# Side-chain changes in a minibinder against a Parabacteroides RelE/StbE toxin

The target is a RelE/StbE family addiction module toxin from Parabacteroides.

Target sequence: MQINWSRKALLQLDIIINQCVDLFGERIAIRFYRQLSDYEKRLSKNPLLGPPEPLLQNRKRNYRGLIIHDHFKLIYYITNKGIIQIADMWDTRREPAKLAKRIK

Starting binder sequence: EAESFFSEDEYEKLFELARKLLEGYDPELREEFKEFVKEVGNRELVIHFFRFFVVIFRKRKGLPPFDEELEEFFRRL

All structures and binding effects described here come from computation, and none has been measured.

## 1. E44K, F52M, I56V

With E44K, F52M and I56V, predicted binding is reduced relative to the starting design, which serves as the first reference. All three positions are in binder helix 3. In the reference, E44 rests against target W5, I56 against target E26, and F52 covers a hydrophobic patch formed by target I17, V21, A29 and Y33.

The mutant cannot be placed reliably on the target, so its contacts are unknown. Reversing a charge, trading a rigid ring for a flexible chain and shortening an aliphatic side chain could each contribute.

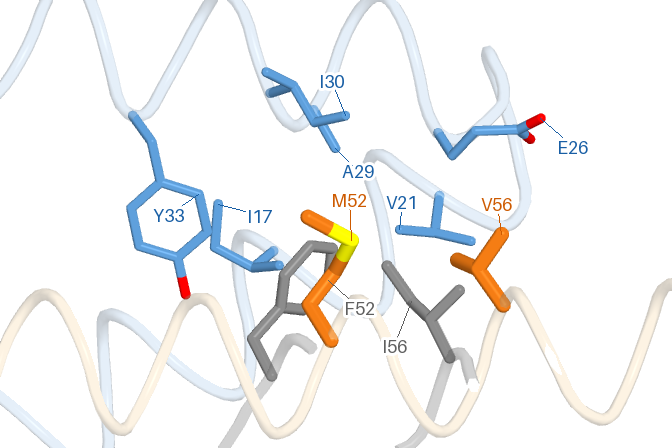
F52M and I56V with target I17, V21, E26 and Y33, showing old side chains in gray, new ones in orange and target residues in blue. Dashes in these pictures mark polar contacts in a single prediction; the text goes by what most predictions agree on, which may be fewer bonds.

## 2. F5G, F15Y, F49L

The combination of F5G, F15Y and F49L is predicted to be about neutral, and the reference stays. Binder positions 5, in the N-terminal loop, and 15, in helix 1, have no consistent target contact before or after. In helix 3, L49 lies against target Y33 as F49 does, which suggests that leucine offers enough hydrophobic surface for this particular contact.

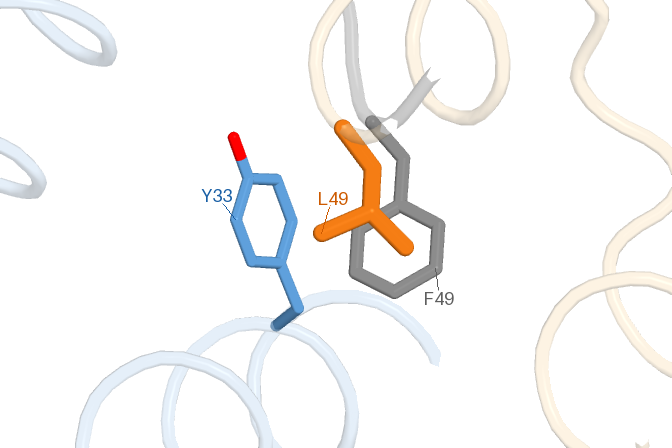
F49L beside target Y33.

## 3. E44L, H48I, F53V

The mutant carrying E44L, H48I and F53V is a poorer predicted binder. These helix 3 residues all meet the target in the reference: E44 touches target W5, and F53 touches target I30. H48 sits against target L10, L13 and D14, and hydrogen bonds to the backbone of that stretch and to target Y33.

No dependable model of the new complex emerges. An isoleucine side chain cannot make histidine's hydrogen bonds, a plausible cost, although the other two mutations may matter as well.

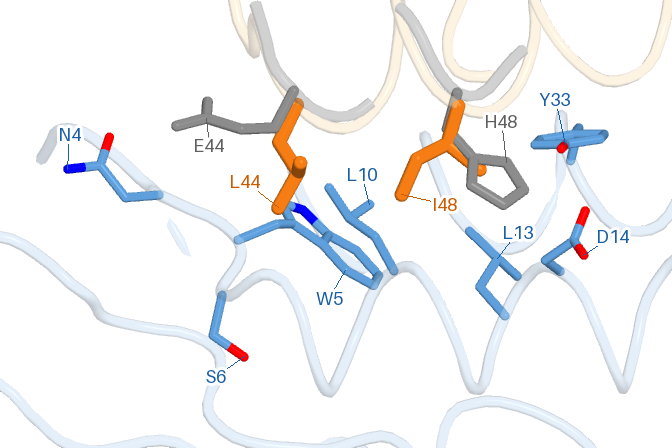
H48I and E44L overlaid on the reference pose, near target W5, L10, L13, D14 and Y33.

## 4. L45A, F52W

L45A with F52W is disfavored by the calculation. In the reference, helix 3 sets L45 against target Y33 and L36, and F52 against the patch around target I17 and V21. How the mutant docks is uncertain. Alanine may leave a gap where leucine covers nonpolar surface, and tryptophan may be too large for the phenylalanine site, but the two effects cannot be separated.

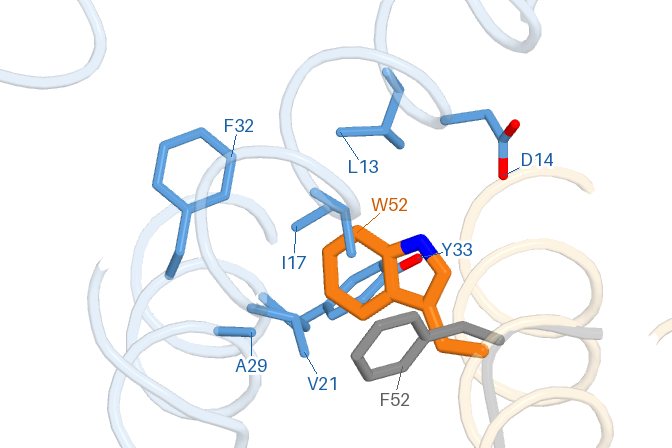
F52W superimposed on the reference pose, with target I17, V21, A29, F32 and Y33.

## 5. H48F, F52M, K59Y

When H48F, F52M and K59Y are introduced together, the modelled interface deteriorates. Of these helix 3 residues, K59 has no regular partner in the reference, while H48 and F52 both reach target Y33. The mutant's placement is too uncertain to read contacts from. Phenylalanine keeps a ring at position 48 but lacks the nitrogens that hydrogen bond, so an aromatic ring alone may not be enough there.

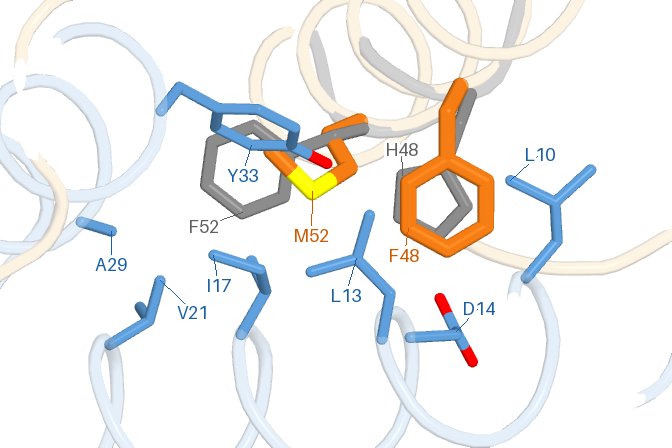
H48F and F52M laid onto the reference pose, among target L10, L13, D14, I17, V21 and Y33.

## 6. E1A, F6I, K59Y

E1A, F6I and K59Y are jointly predicted to be deleterious. Binder E1 and F6 are in the N-terminal loop and K59 is in helix 3. None consistently touches the target in the reference, and the mutant has no well-defined binding mode, so contacts do not explain this result.

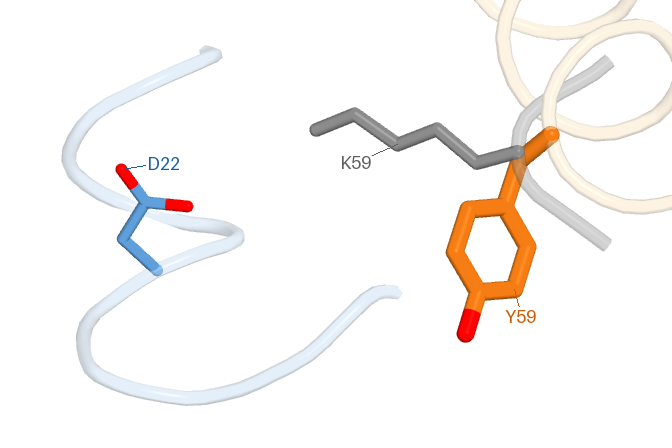
K59Y overlaid on the reference pose, near target D22.

## 7. E1Q, F52H

With E1Q and F52H, predicted binding is improved, and this mutant becomes the reference. Binder position 1 stays out of the interface. In helix 3, H52 keeps the contact with target I17, gives up target V21, A29 and Y33, and instead touches and hydrogen bonds to target D14 and N18. Elsewhere, binder F33 gains a contact with target I30, while binder E44 stops packing against target W5.

Histidine seems able to use the polar rim of this hydrophobic patch. Because E1Q comes with it, however, the result does not establish that histidine is preferable to phenylalanine.

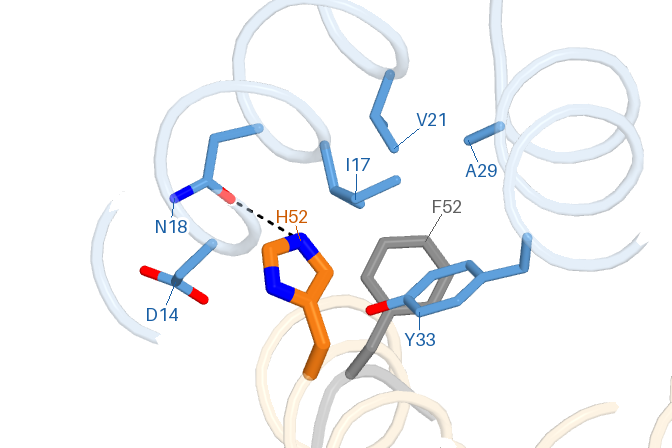
F52H with target D14, I17, N18, V21, A29 and Y33.

## 8. F36Y, G41Q, F53N

F36Y, G41Q and F53N give a much poorer predicted binder than the new reference. Before mutation, F36 in helix 2 lies against target Y33 and R34, G41 in the following loop grazes target S37 and K41, and F53 in helix 3 covers target E26, I30 and Y33.

The calculation finds no convincing pose for the mutant. A small polar asparagine probably cannot replace the broad face of F53. The added hydroxyl at 36 and the loss of a flexible loop glycine are also possible costs.

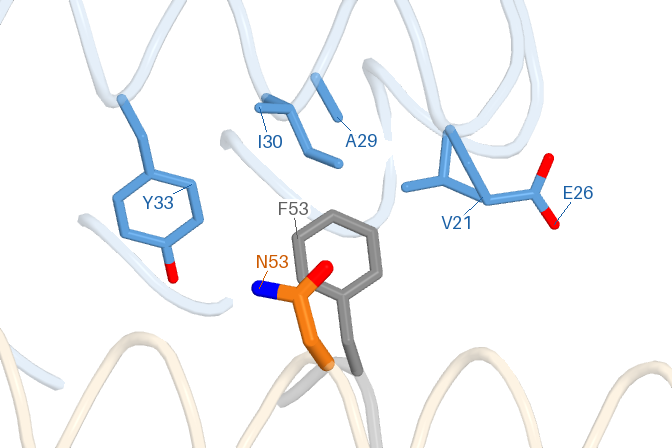
F53N with target V21, E26, A29, I30 and Y33.

## 9. E39T, H52F, F57Q

After E39T, H52F and F57Q, predicted binding is reduced. In the reference, E39 in helix 2 forms a salt bridge with target R34 and a backbone hydrogen bond to target K41. In helix 3, H52 bonds to target D14 and N18, and F57 leans on target E26.

The new contacts cannot be assigned with confidence. Threonine removes the charge facing target R34, a reasonable suspect, but no single mutation can be blamed, including the return to phenylalanine at 52.

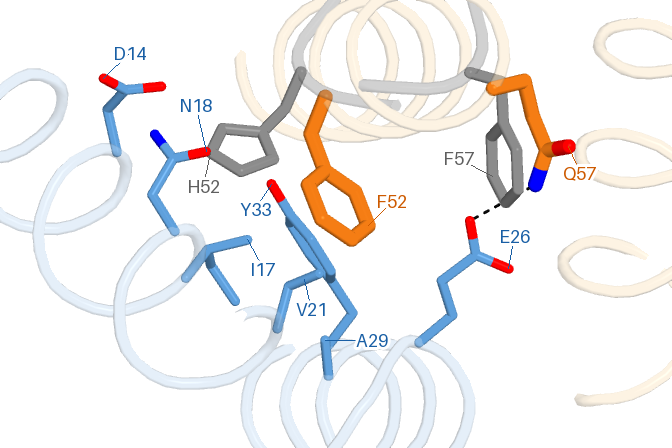
H52F and F57Q with target D14, I17, N18, V21 and E26.

## 10. E35Q, E39K

The calculation disfavors E35Q with E39K. Both are in helix 2. Binder E35 only brushes target R34, and Q35 has no lasting contact. K39 retains the backbone hydrogen bond to target K41, but puts a positive charge near target R34 where there was a salt bridge. Binder L29 also loses its contact with target E26. Turning attraction into repulsion is the likeliest explanation.

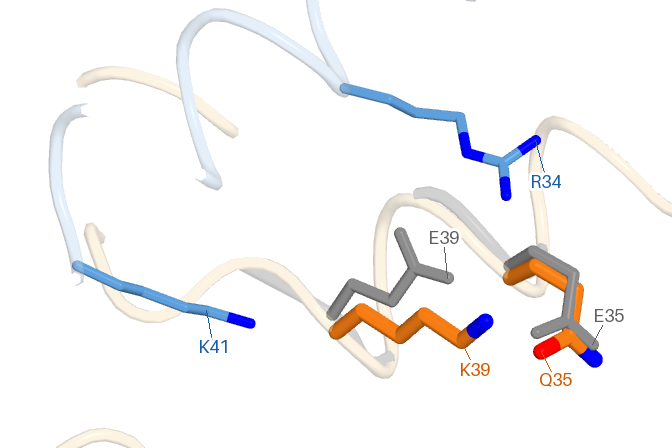
E39K and E35Q near target R34 and K41.

## 11. E28D, E35S, E39L

With E28D, E35S and E39L, the modelled interface deteriorates. Along helix 2, E28 lies against target R27 and forms a salt bridge with it, whereas the shorter D28 hardly reaches it. L39 loses both the salt bridge to target R34 and the hydrogen bond to target K41, keeping only glancing contacts.

S35 gains a hydrogen bond to target R34, and binder F53 picks up target A29, but these apparently do not compensate. The target's arginines seem to call for glutamate's length as well as its charge.

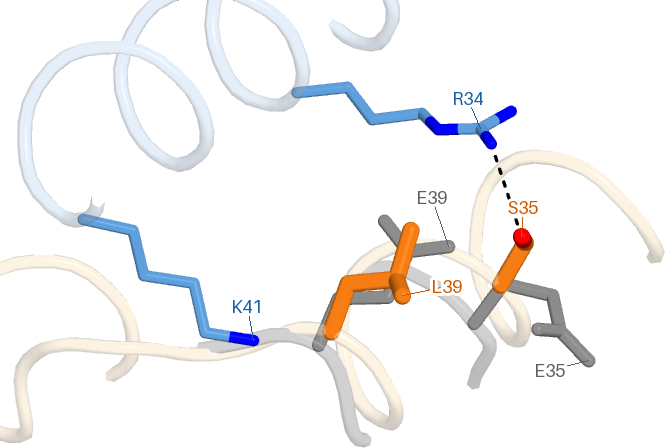
E39L and E35S beside target R34 and K41.

## 12. F33W, H52D, I56V

F33W, H52D and I56V are together predicted to be strongly deleterious. In the reference, F33 in helix 2 touches target I30. In helix 3, I56 touches target V21, and H52 meets target D14, I17 and N18.

No trustworthy pose is available for the mutant. Aspartate at 52 would bring a negative charge close to target D14, which is probably unfavorable, and the size changes at 33 and 56 could disturb hydrophobic packing.

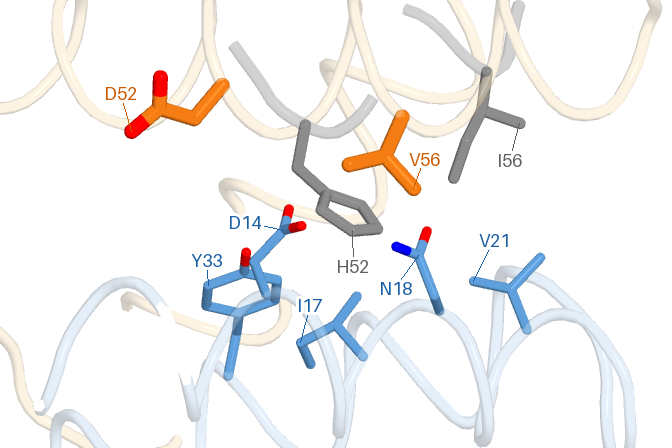
H52D and I56V laid onto the reference pose, with target D14, I17, N18, V21 and Y33.

## 13. Y11F, E44Q, H52F

Y11F, E44Q and H52F produce a much better predicted binder, which becomes the reference and retains E1Q. Position 11, in helix 1, has no regular target contact with either side chain. In helix 3, Q44 keeps the hydrogen bond that E44 makes to the backbone of target W5 and adds packing against that residue. F52 gives up histidine's hydrogen bonds and settles against target I17, N18 and V21.

Helix 2 also engages more closely: binder E32 gains packing and a salt bridge with target R31, and binder E35 now rests on target R34.

A neutral amide may be easier to bury beside target W5 than a carboxylate, and phenylalanine suits the aliphatic target I17 and V21. Still, H52F also appears in disfavored mutant 9, and Y11F could act through the binder's fold, so the gain belongs to the combination.

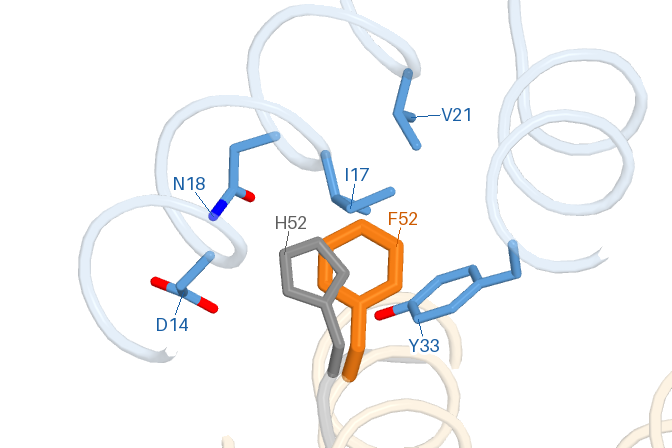
H52F with target D14, I17, N18, V21 and Y33.

## 14. Y25F, Q44W, R60Q

With Y25F, Q44W and R60Q, predicted binding is sharply reduced. In the reference, loop residue Y25 only skims target E26. Q44, early in helix 3, engages target W5, while R60, at the far end, forms a salt bridge with target E26.

The mutant's position on the target is unresolved. Tryptophan replaces the amide with a bulky ring and glutamine removes arginine's charge, so the helix may lose support at both ends.

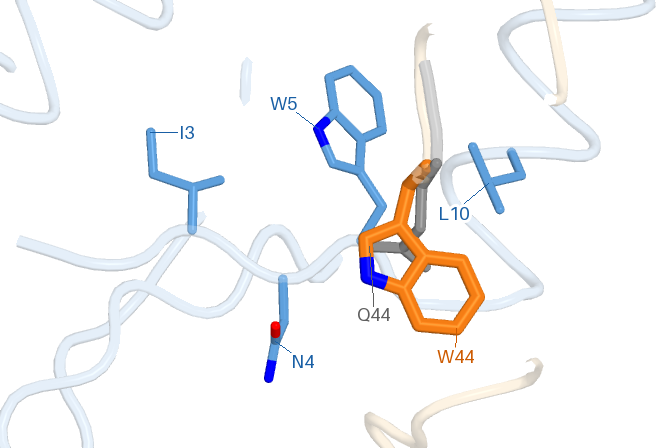
Q44W near target I3, N4, W5 and L10.

## 15. E39T, F49L

E39T paired with F49L is strongly disfavored by the calculation. In helix 2, T39 loses the links to target R34 and K41. In helix 3, L49 keeps target Y33 but no longer reaches target I30. The binder also shifts: its F52 gains target A29 and Y33 and its K59 pairs with target D22, while its E28 loses the salt bridge to target R27 and its L29 leaves target E26 and R27.

F49L is tolerated in mutant 2, and every tested replacement of E39 belongs to a poorer predicted binder. That points toward E39T, although F49 may matter more in this background.

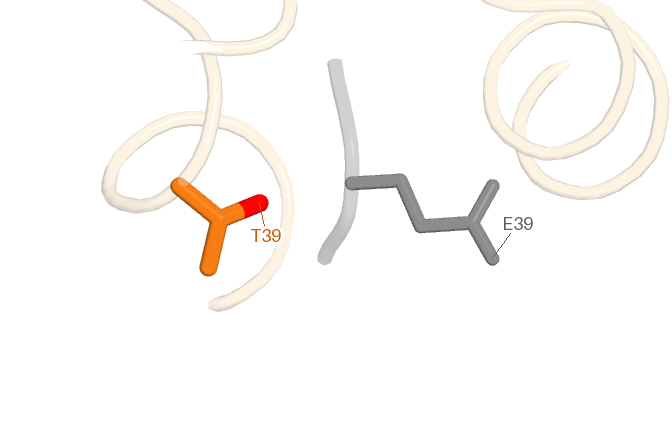
E39T with the previous binder laid onto the new pose, and no target residue near enough to draw.

## 16. E28Y, N42K

On introducing E28Y and N42K, the modelled interface deteriorates markedly. In the reference, E28 in helix 2 pairs with target R27. N42, in the loop before helix 3, hydrogen bonds to target E40 and the backbone of target I3.

The mutant yields no reliable complex. Tyrosine cannot preserve the salt bridge. Lysine might look like a match for target E40, but it probably cannot reproduce the short-range hydrogen bonding of asparagine.

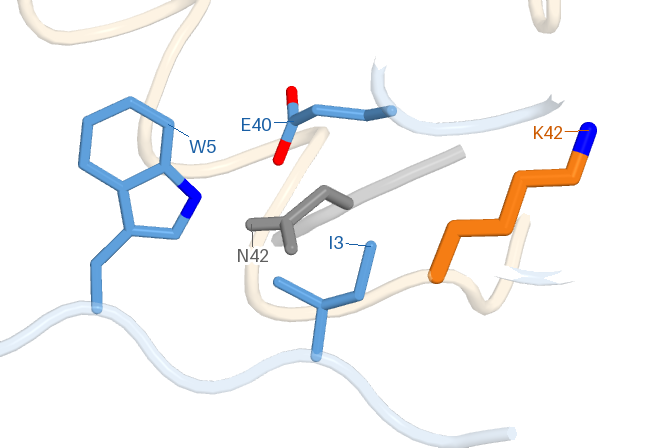
N42K with target I3, W5 and E40.

## 17. Y25R, F53R

The Y25R, F53R mutant is a far poorer predicted binder. Loop position 25 loses its faint contact with target E26. In helix 3, R53 forms a salt bridge with target E26 and still touches target I30, but loses target Y33. Binder H48 and F52 gain packing against that tyrosine, while binder L29 separates from target E26, R27 and I30.

A new salt bridge does not guarantee a gain. Here a charge in place of an aromatic ring may unsettle the way helices 2 and 3 sit together on the target.

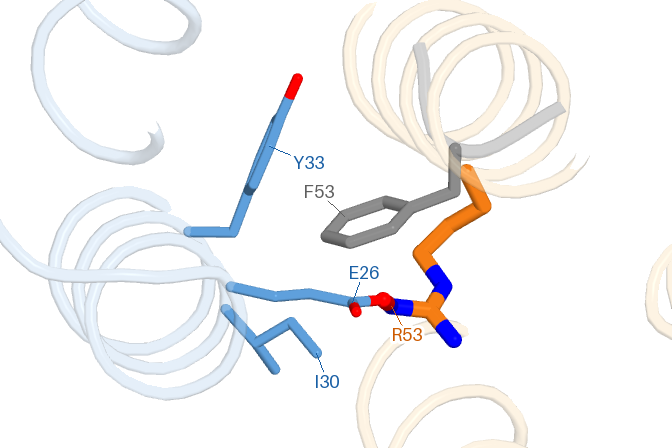
F53R with target E26, I30 and Y33.

## 18. H48A, I56N

H48A with I56N is predicted to be highly deleterious. In helix 3 of the reference, H48 nestles against target L10, L13 and D14 and hydrogen bonds to target Y33 and the backbone of target L10. Binder I56 rests on target E26.

The mutant cannot be docked with confidence. Alanine removes both the ring and its hydrogen bonding, in line with the other losses involving position 48, though a polar residue at 56 may add to the cost.

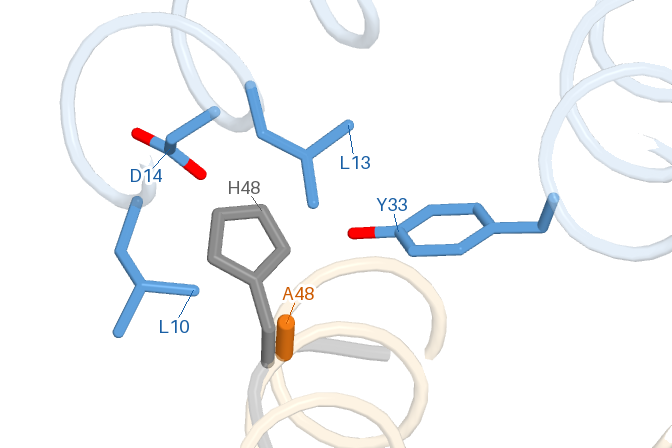
H48A with target L10, L13, D14 and Y33.

## The final design and what the predictions favor

The best design is mutant 13, a much better predicted binder than the start, with a confidently modelled interface. Its net mutations are E1Q, Y11F and E44Q, since position 52 returns to phenylalanine.

Final binder sequence: QAESFFSEDEFEKLFELARKLLEGYDPELREEFKEFVKEVGNRQLVIHFFRFFVVIFRKRKGLPPFDEELEEFFRRL

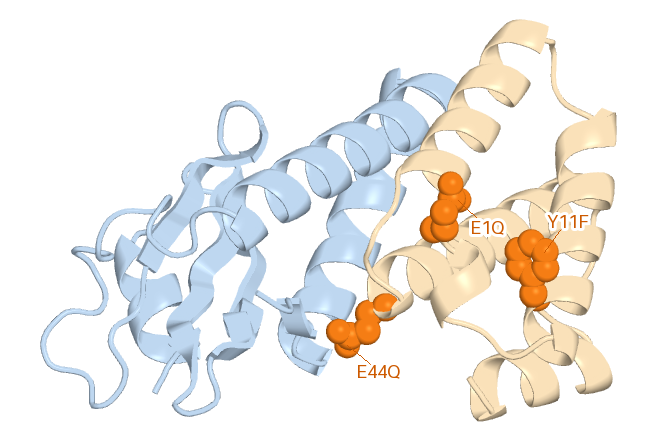
The whole final complex, with the target in pale blue, the binder in pale orange and side chains that differ from the start as orange spheres.

No mutation is tested alone, so preferences at individual positions are inferences. The predictions favor a hydrophobic center, with binder L29, F33, F36, L45, F49 and F53 covering the region around target I30 and Y33. Binder F52 extends this surface to target I17 and V21, a site that also accommodates histidine.

Next to that center, they favor side chains that hydrogen bond: histidine at binder 48 between target L10 and Y33, asparagine at 42 by target I3 and E40, and glutamine at 44 by target W5. Around the edge they favor complementary charges, with binder glutamates at 28, 32 and 39 facing target R27, R31 and R34, and binder R60 facing target E26.

The predictions argue against shortening E28, removing or reversing the charge at 39, and replacing H48. They also suggest avoiding lysine at 42, lysine or a large hydrophobic residue at 44, aspartate at 52, and a small or charged side chain in place of F53.